Biochemist: A tryptophan sits among the loops of this site on peptide methionine sulfoxide reductase MsrB, an enzyme that repairs oxidized methionine. We start from a 94-residue minibinder.

The target sequence is: MSGETPSNEWRERLTKEQFRVCREGGTEAPFTGALLHNEEKGVYQCVCCHKPLFTSDTKFNSGCGWPSFDKSLPDSIRYLKDQSHGMIRTEIRCAYCDSHLGHVFDDGPTETGTRYCVNSVSLDFEKDSQ

The starting binder is: QEFNFKEIFKNAKTPEKLAKLFREILKQMPPKLSDKKEQKAVDIFLKSLKEKGVFTATDVLKIFKEVLKKIGLPPSRIQITLDILLYFLERIFQ

The two are predicted to dock like this:
Amino acid sequence: MSGETPSNEWRERLTKEQFRVCREGGTEAPFTGALLHNEEKGVYQCVCCHKPLFTSDTKFNSGCGWPSFDKSLPDSIRYLKDQSHGMIRTEIRCAYCDSHLGHVFDDGPTETGTRYCVNSVSLDFEKDSQ
Amino acid sequence: QEFNFKEIFKNAKTPEKLAKLFREILKQMPPKLSDKKEQKAVDIFLKSLKEKGVFTATDVLKIFKEVLKKIGLPPSRIQITLDILLYFLERIFQ
Repeated sequence: MSGETPSNEWRERLTKEQFRVCREGGTEAPFTGALLHNEEKGVYQCVCCHKPLFTSDTKFNSGCGWPSFDKSLPDSIRYLKDQSHGMIRTEIRCAYCDSHLGHVFDDGPTETGTRYCVNSVSLDFEKDSQ
Repeated sequence: QEFNFKEIFKNAKTPEKLAKLFREILKQMPPKLSDKKEQKAVDIFLKSLKEKGVFTATDVLKIFKEVLKKIGLPPSRIQITLDILLYFLERIFQ
């Protein structure tokens, strides 16, 4: 059985664009995401299940058109090989609800060497109380 | 300066329209290329597509990658630019 088969719960809870990206594996248009330029301190959660995935201190400006992070929270990400379009990439999904997030690369400019490239619509941001 | 996605989707499979898309992607991507290097990249891309004749989205990605290598972009910038191009190609060839 596929993971949480949508019996309409996801379609009812998510916008059409969130559903297309998170549940159907689509990609958000580059440079359009609400969280692309977010610099506030806080936690980025899966938009579907609200589990924490990234913290604001790992976010950096890559110029790639989607939010970029150099490190995930422990055990929060599931990794899958993606060989579509004659490229070899690593797809990332939420480890808790299998939501599509984007891709990860070994070309990051920071000390981790890692660039998580994440669709903004797949994330919900919880600002730190300060 | 906002990228006009609707015009690009319309009849975008020609070498000339794909080269226009290529130029627009280069203009948005850091680091900004000199006008000369940008024009050189666009000219090589356009020539390669015309020489290919009939091409798939995968062919366009391969040519784009090789052009970016020729003009000296580092691997990380190449991959980022390919991911942006792929978003548009999926819509053009689908």

Structural biologist: That tryptophan is the target's Trp66, which the binder meets with its fifth helix. Every structure and outcome here is computed, not measured. Each design is made from, and compared with, the best so far, which we call the working design.

Biochemist: Binder Ile80 lies against target Cys64 and Arg115. What does Ile80Leu do?

Structural biologist: Predicted binding is weaker. Leucine reaches the same partners, so the contacts don't explain the loss.

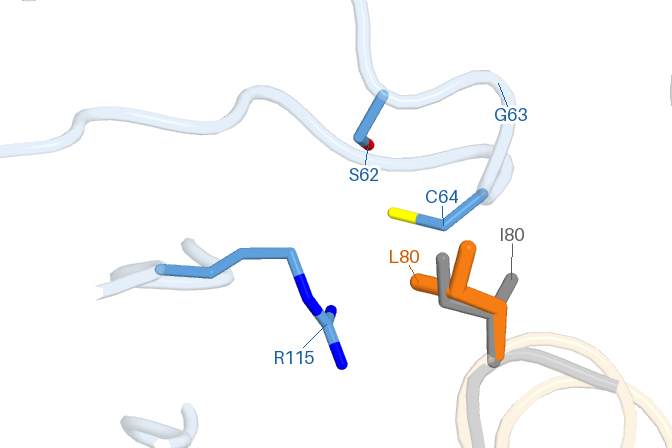
Ile80Leu near target Cys64 and Arg115, with the old side chain gray, the new one orange and target residues blue. In every panel, a dashed line is a polar contact in that particular model; only those that persist from model to model count as bonds in the text.

Biochemist: Next come Pro30Asn, Thr58Tyr, Gln79Tyr and Glu90His. Binder Pro30 meets target Gly63, Thr58 grazes target His85 and Gly86, Gln79 meets target Phe105, and Glu90 touches His85.

Structural biologist: This design underperforms badly in silico. It has no reliably modelled placement on the target, so no single substitution can be blamed.

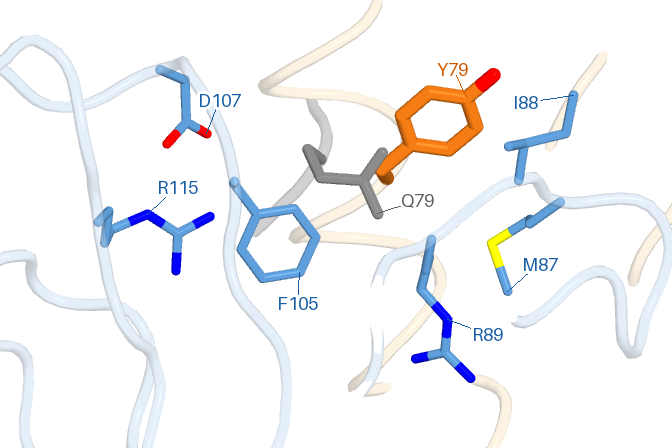
Gln79Tyr beside target Phe105, Asp107 and Arg115.

Biochemist: What about Leu82Tyr, Leu86Phe, Tyr87Val and Phe88Asn in helix 5? Leu82 brushes target Met87, Leu86 meets target His85 and Met87, Tyr87 covers target Thr27 through Pro30, and Phe88 touches that proline.

Structural biologist: Predicted binding is much weaker, again without a dependable pose. Removing both aromatic rings from the target's Pro30 loop may contribute.

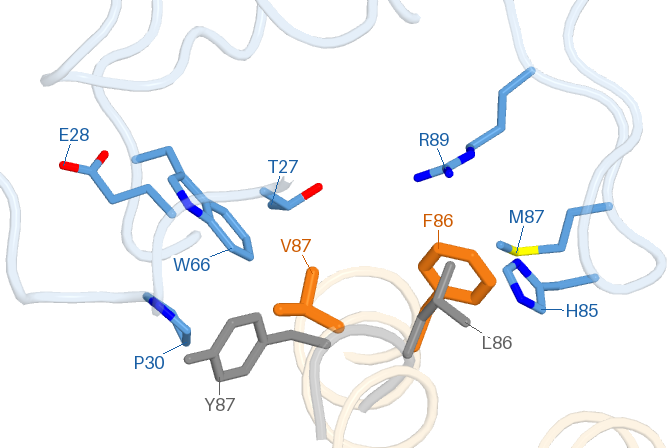
Tyr87Val and Leu86Phe with target Thr27, Glu28, Pro30, His85 and Met87.

Biochemist: And Phe88Ile alone, replacing the ring against target Pro30?

Structural biologist: It underperforms in silico. Isoleucine makes no lasting target contact, although binder Asp83 now touches target Trp66. Aromatic faces pair well with proline, and the shorter side chain probably cannot reach.

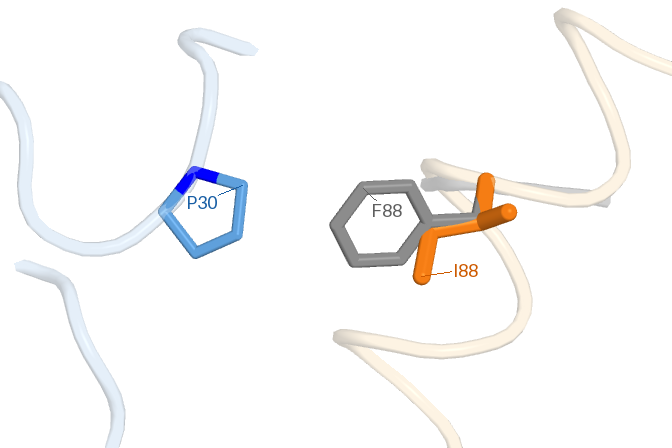
Phe88Ile beside target Pro30.

Biochemist: Take Gln28Tyr, Met29Thr, Gln79Tyr and Arg91Asp. Gln28 and Met29 skim target Phe31, Met29 also skims target Gly63, Gln79 meets target Phe105, and Arg91 sits near the like-charged target Arg20.

Structural biologist: Predicted binding is far weaker. Tyr28 still skims Phe31, Tyr79 trades Phe105 for a faint touch on target Asp107, and Thr29 and Asp91 hold no contact. Binder Phe3 replaces Phe88 against target Pro30. The charge reversal yields no salt bridge, and the lost packing may matter.

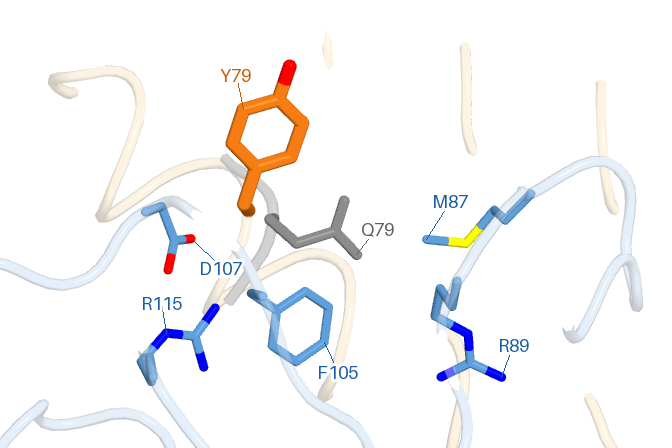
Gln79Tyr with target Phe105 and Asp107.

Biochemist: Now Ile80Phe, Ile84Met and Tyr87Trp. Ile80 touches target Cys64 and Arg115, Ile84 nestles among target Pro30, Phe31 and Trp66, and Tyr87 covers target Thr27 through Pro30.

Structural biologist: The combination underperforms heavily in silico. Phe80 adds target Ser62, while Trp87 reaches Trp66 and hydrogen bonds to the backbone of target Thr27 and Glu28. Met84, however, loses Trp66. That loss or crowding might outweigh the additions.

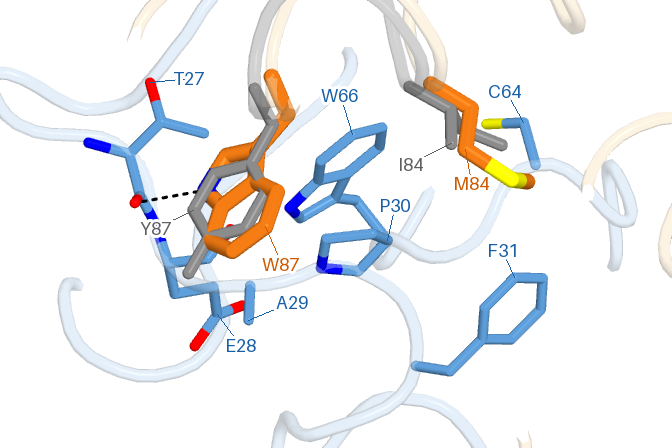
Tyr87Trp and Ile84Met with target Thr27 through Phe31 and Trp66.

Biochemist: Binder Asp83 forms a salt bridge with target Arg89 and touches target Phe105. How does Asp83Tyr fare?

Structural biologist: Predicted binding is weaker. Tyrosine contacts target Trp66, Arg89, His103, Phe105 and Cys117, hydrogen bonding to His103. Binder Lys6 also reaches target Thr32, and Gln79 hydrogen bonds to target Asp107. Apparently these gains don't replace the charge pair.

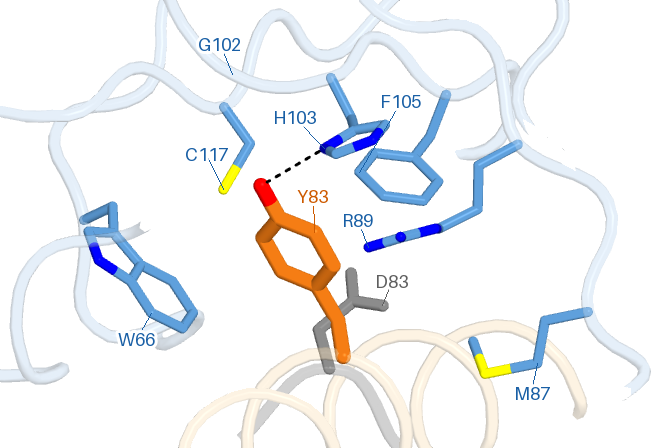
Asp83Tyr among target Trp66, Arg89, His103, Phe105 and Cys117.

Biochemist: Binder Leu82 only brushes target Met87. What happens with Leu82Arg?

Structural biologist: It underperforms the working design in silico. Arginine rests more fully against Met87, but its charge finds no target partner, which may be the cost.

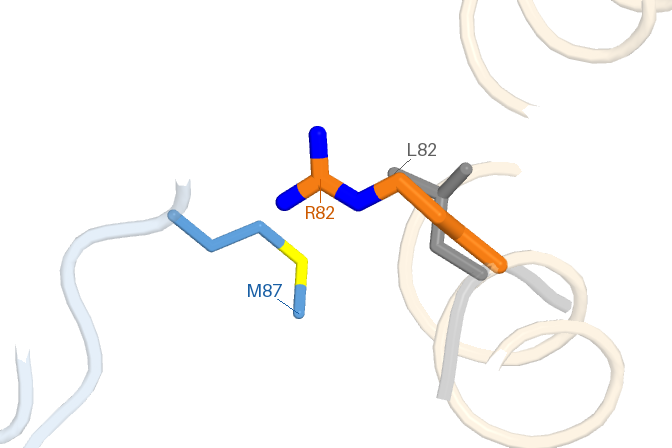
Leu82Arg beside target Met87.

Biochemist: And Ser76Met, where the serine touches target Asp107?

Structural biologist: Predicted binding is stronger, and this becomes the working design. Methionine keeps Asp107 and extends to target Arg115, while binder Asp83 gains target Trp66. The long, flexible side chain probably covers surface that serine cannot reach.

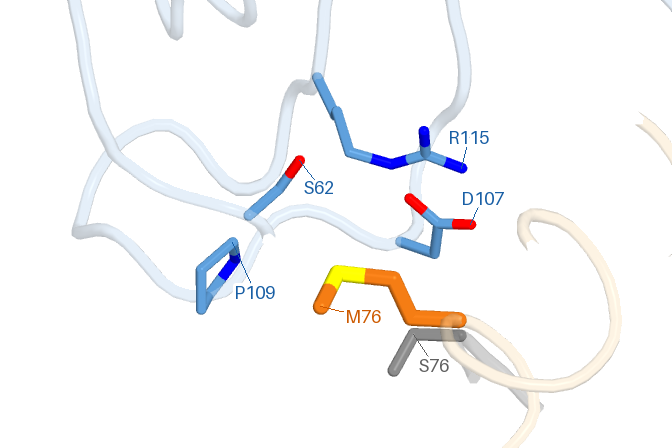
Ser76Met with target Ser62, Asp107, Pro109 and Arg115.

Biochemist: Consider Phe5Tyr, Ala57Ile and Tyr87Trp. Phe5 and Ala57 have no persistent target contact, and Tyr87 lies along target Thr27 through Pro30.

Structural biologist: This outperforms the working design in silico, and all three are kept. Trp87 retains that loop and hydrogen bonds to the backbone of Thr27 and Glu28, plausibly through its indole NH. Ile57 meets target His85, and Tyr5 grazes target Ala29, Pro30 and Thr32. Binder Met29 settles against target Phe31, and Thr58 hydrogen bonds to the His85 backbone. Credit cannot be divided, but Trp87's earlier setback may have come from its companions.

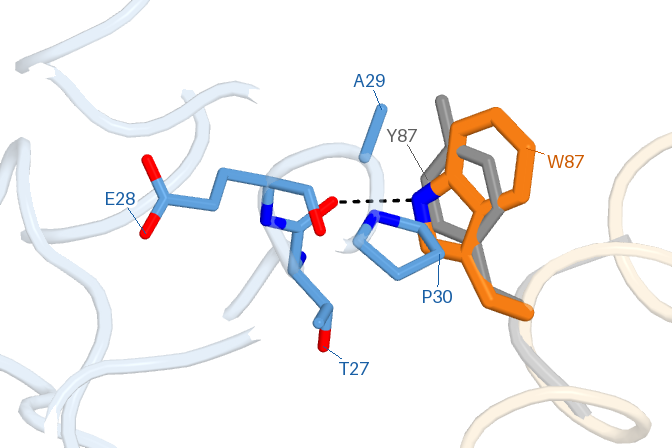
Tyr87Trp along target Thr27, Glu28, Ala29 and Pro30.

Biochemist: What of Gln79Asp, Leu86Asp and Trp87Met? Gln79 meets target Phe105, Leu86 meets target His85, and Trp87 holds the target's Thr27 loop.

Structural biologist: Predicted binding is much weaker, and the complex cannot be modelled with confidence. Methionine lacks the indole hydrogen bond donor, and the aspartates put charge where neutral side chains packed; either could hurt.

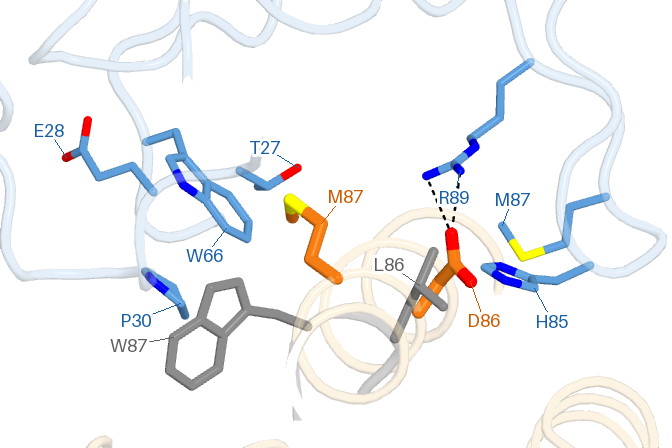
Trp87Met and Leu86Asp with target Thr27, Glu28, Pro30 and His85.

Biochemist: Then Lys17Gly, Glu24Asn and Thr58Val. Only Thr58 engages the target, touching His85 and hydrogen bonding to its backbone.

Structural biologist: Predicted binding is about the same, so the working design stays. Valine keeps the packing without the hydrogen bond, suggesting that bond is dispensable. Gly17 and Asn24 stay clear of the target.

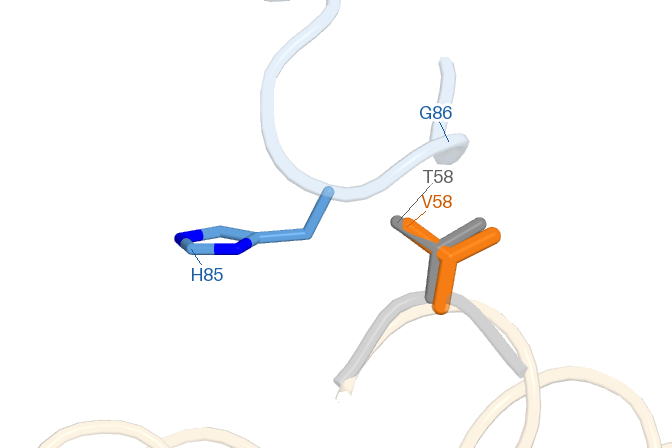
Thr58Val beside target His85 and Gly86.

Biochemist: How about Asn4Asp, Gln28Ala, Thr58Pro and Ile80Ser? Asn4 and Gln28 now lack stable contacts, Thr58 bonds to target His85, and Ile80 touches target Ser62, Cys64 and Arg115.

Structural biologist: The set outperforms the working design in silico and replaces it. Asp4 stays free, Ala28 skims target Phe31, Pro58 rests on His85, and Ser80 keeps only Cys64. Binder Met76 gains Ser62 and Cys64, and binder Pro30 meets target Gly63. Perhaps the small serine makes room for methionine, though no design isolates it.

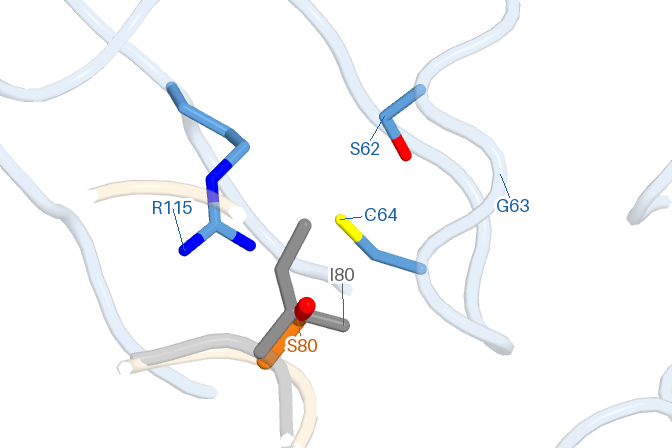
Ile80Ser with target Ser62, Gly63, Cys64 and Arg115.

Biochemist: Next are Gln79Arg, Leu82Gly, Ile84Thr and Leu86Tyr. Their target partners are, respectively, Phe105; faintly Met87; Pro30, Phe31 and Trp66; and His85.

Structural biologist: Predicted binding is far weaker. Arg79 gains a salt bridge to target Asp107 but approaches the positive target Arg115. Thr84 swaps Trp66 for a hydrogen bond to the target's Gly65 backbone, and Gly82 and Tyr86 lose contact. Binder Trp87 and Phe88 gain contacts, while Phe3, Pro58 and Met76 lose some. Lost nonpolar packing and a helix-loosening glycine are plausible causes.

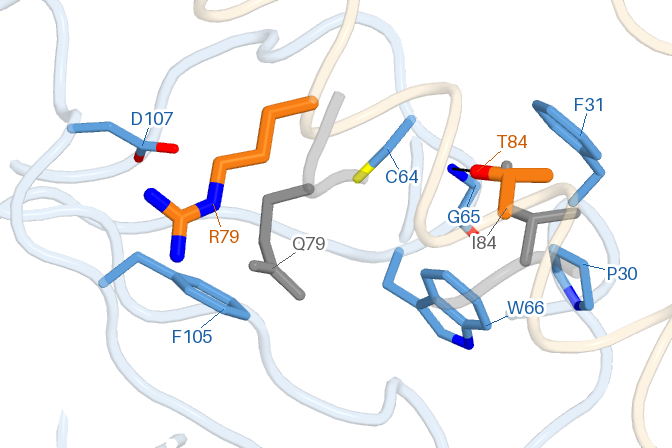
Ile84Thr and Gln79Arg with target Pro30, Phe31, Gly65, Trp66, Phe105 and Asp107.

Biochemist: And Glu24Gln, Lys37Thr and Ser48Gly, in helices 2 and 3, away from the interface?

Structural biologist: The design performs comparably in silico and is not kept. The new residues also miss the target, which likely explains it.

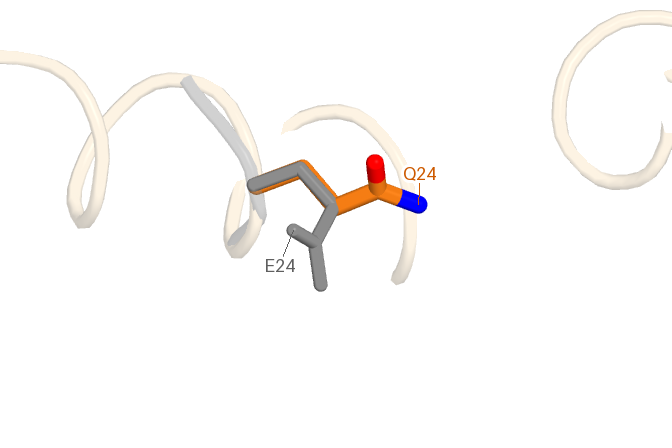
Glu24Gln, with no target residue close enough to draw.

Biochemist: What about Ala28Tyr, Pro58Thr, Arg77Ser and Leu86His? Ala28 skims target Phe31, Pro58 and Leu86 touch target His85, and Arg77 has no regular partner.

Structural biologist: It underperforms by a wide margin in silico. Tyr28 still skims Phe31, Ser77 stays free, and Thr58 regains its backbone hydrogen bond. But His86 shifts to target Met87, and binder Glu90 loses its hydrogen bond to His85. A poorer hold on that histidine may contribute.

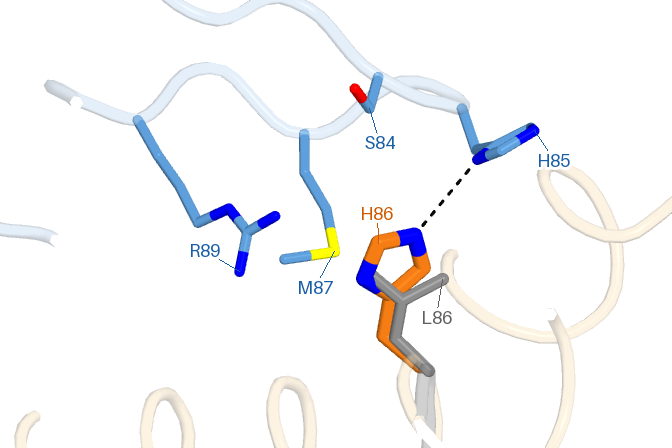
Leu86His near target His85 and Met87.

Biochemist: Binder Ile44, in helix 3, doesn't engage the target. What does Ile44Leu do?

Structural biologist: Predicted binding is essentially unchanged, and isoleucine stays. Leucine is chemically similar and makes no target contact either.

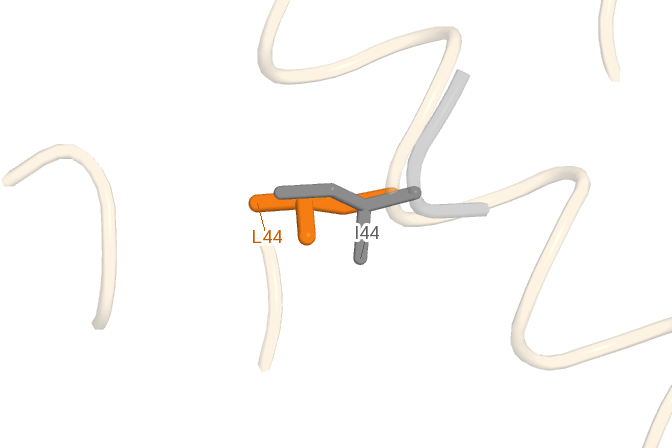
Ile44Leu, with no target residue within drawing range.

Biochemist: And Thr56Asp, at a binder loop position with no target partner?

Structural biologist: It performs about equally in silico and is not adopted. The added charge finds no target partner, so probably matters little.

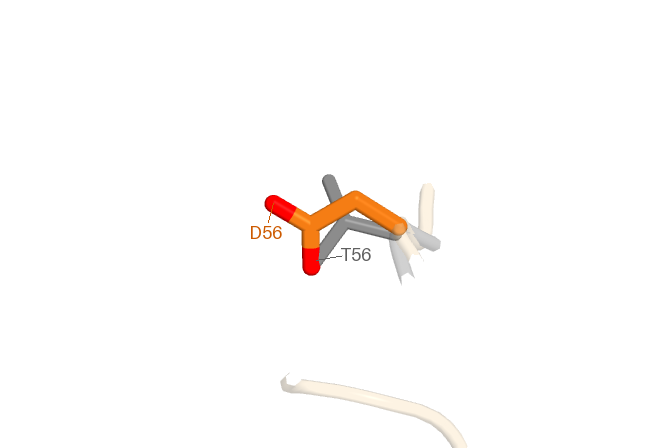
Thr56Asp, with no target residue nearby to show.

Biochemist: Which design is best overall?

Structural biologist: The one carrying Asn4Asp, Phe5Tyr, Gln28Ala, Ala57Ile, Thr58Pro, Ser76Met, Ile80Ser and Tyr87Trp. Its predicted binding is far stronger than the starting binder's, with a confidently modelled interface.

Its sequence is: QEFDYKEIFKNAKTPEKLAKLFREILKAMPPKLSDKKEQKAVDIFLKSLKEKGVFTIPDVLKIFKEVLKKIGLPPMRIQSTLDILLWFLERIFQ

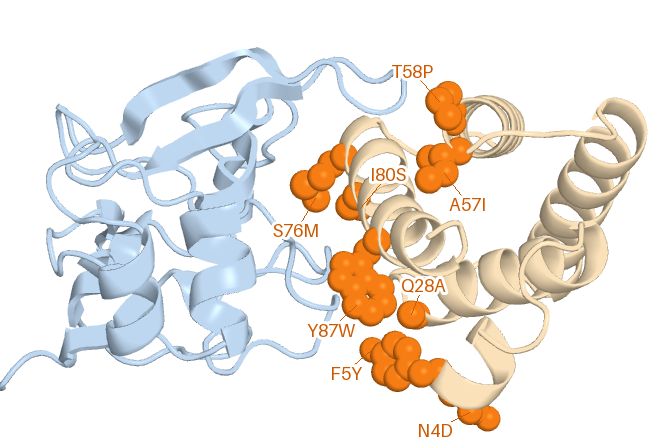
The final complex, with the target pale blue, the binder pale orange and side chains that differ from the start as orange spheres.

Biochemist: So what does this target want from a binder?

Structural biologist: The predictions favor an interface carried by helix 5. Single substitutions support methionine at binder position 76, reaching target Asp107 and Arg115, and aspartate at 83, paired with target Arg89.

Combined substitutions suggest, less firmly, tryptophan at 87 along target Thr27 through Pro30, isoleucine at 84 against target Pro30, Phe31 and Trp66, glutamine at 79 against target Phe105, and a small residue at 80 alongside Met76. Target His85 appears to suit nonpolar neighbors, binder Ile57, Pro58 and Leu86, plus a hydrogen bond from Glu90.

The predictions disfavor leucine at 80, arginine at 82, tyrosine at 83 and isoleucine at 88, each tested in the starting binder. Above all, they warn against trading established packing or the Arg89 salt bridge merely for more contacts.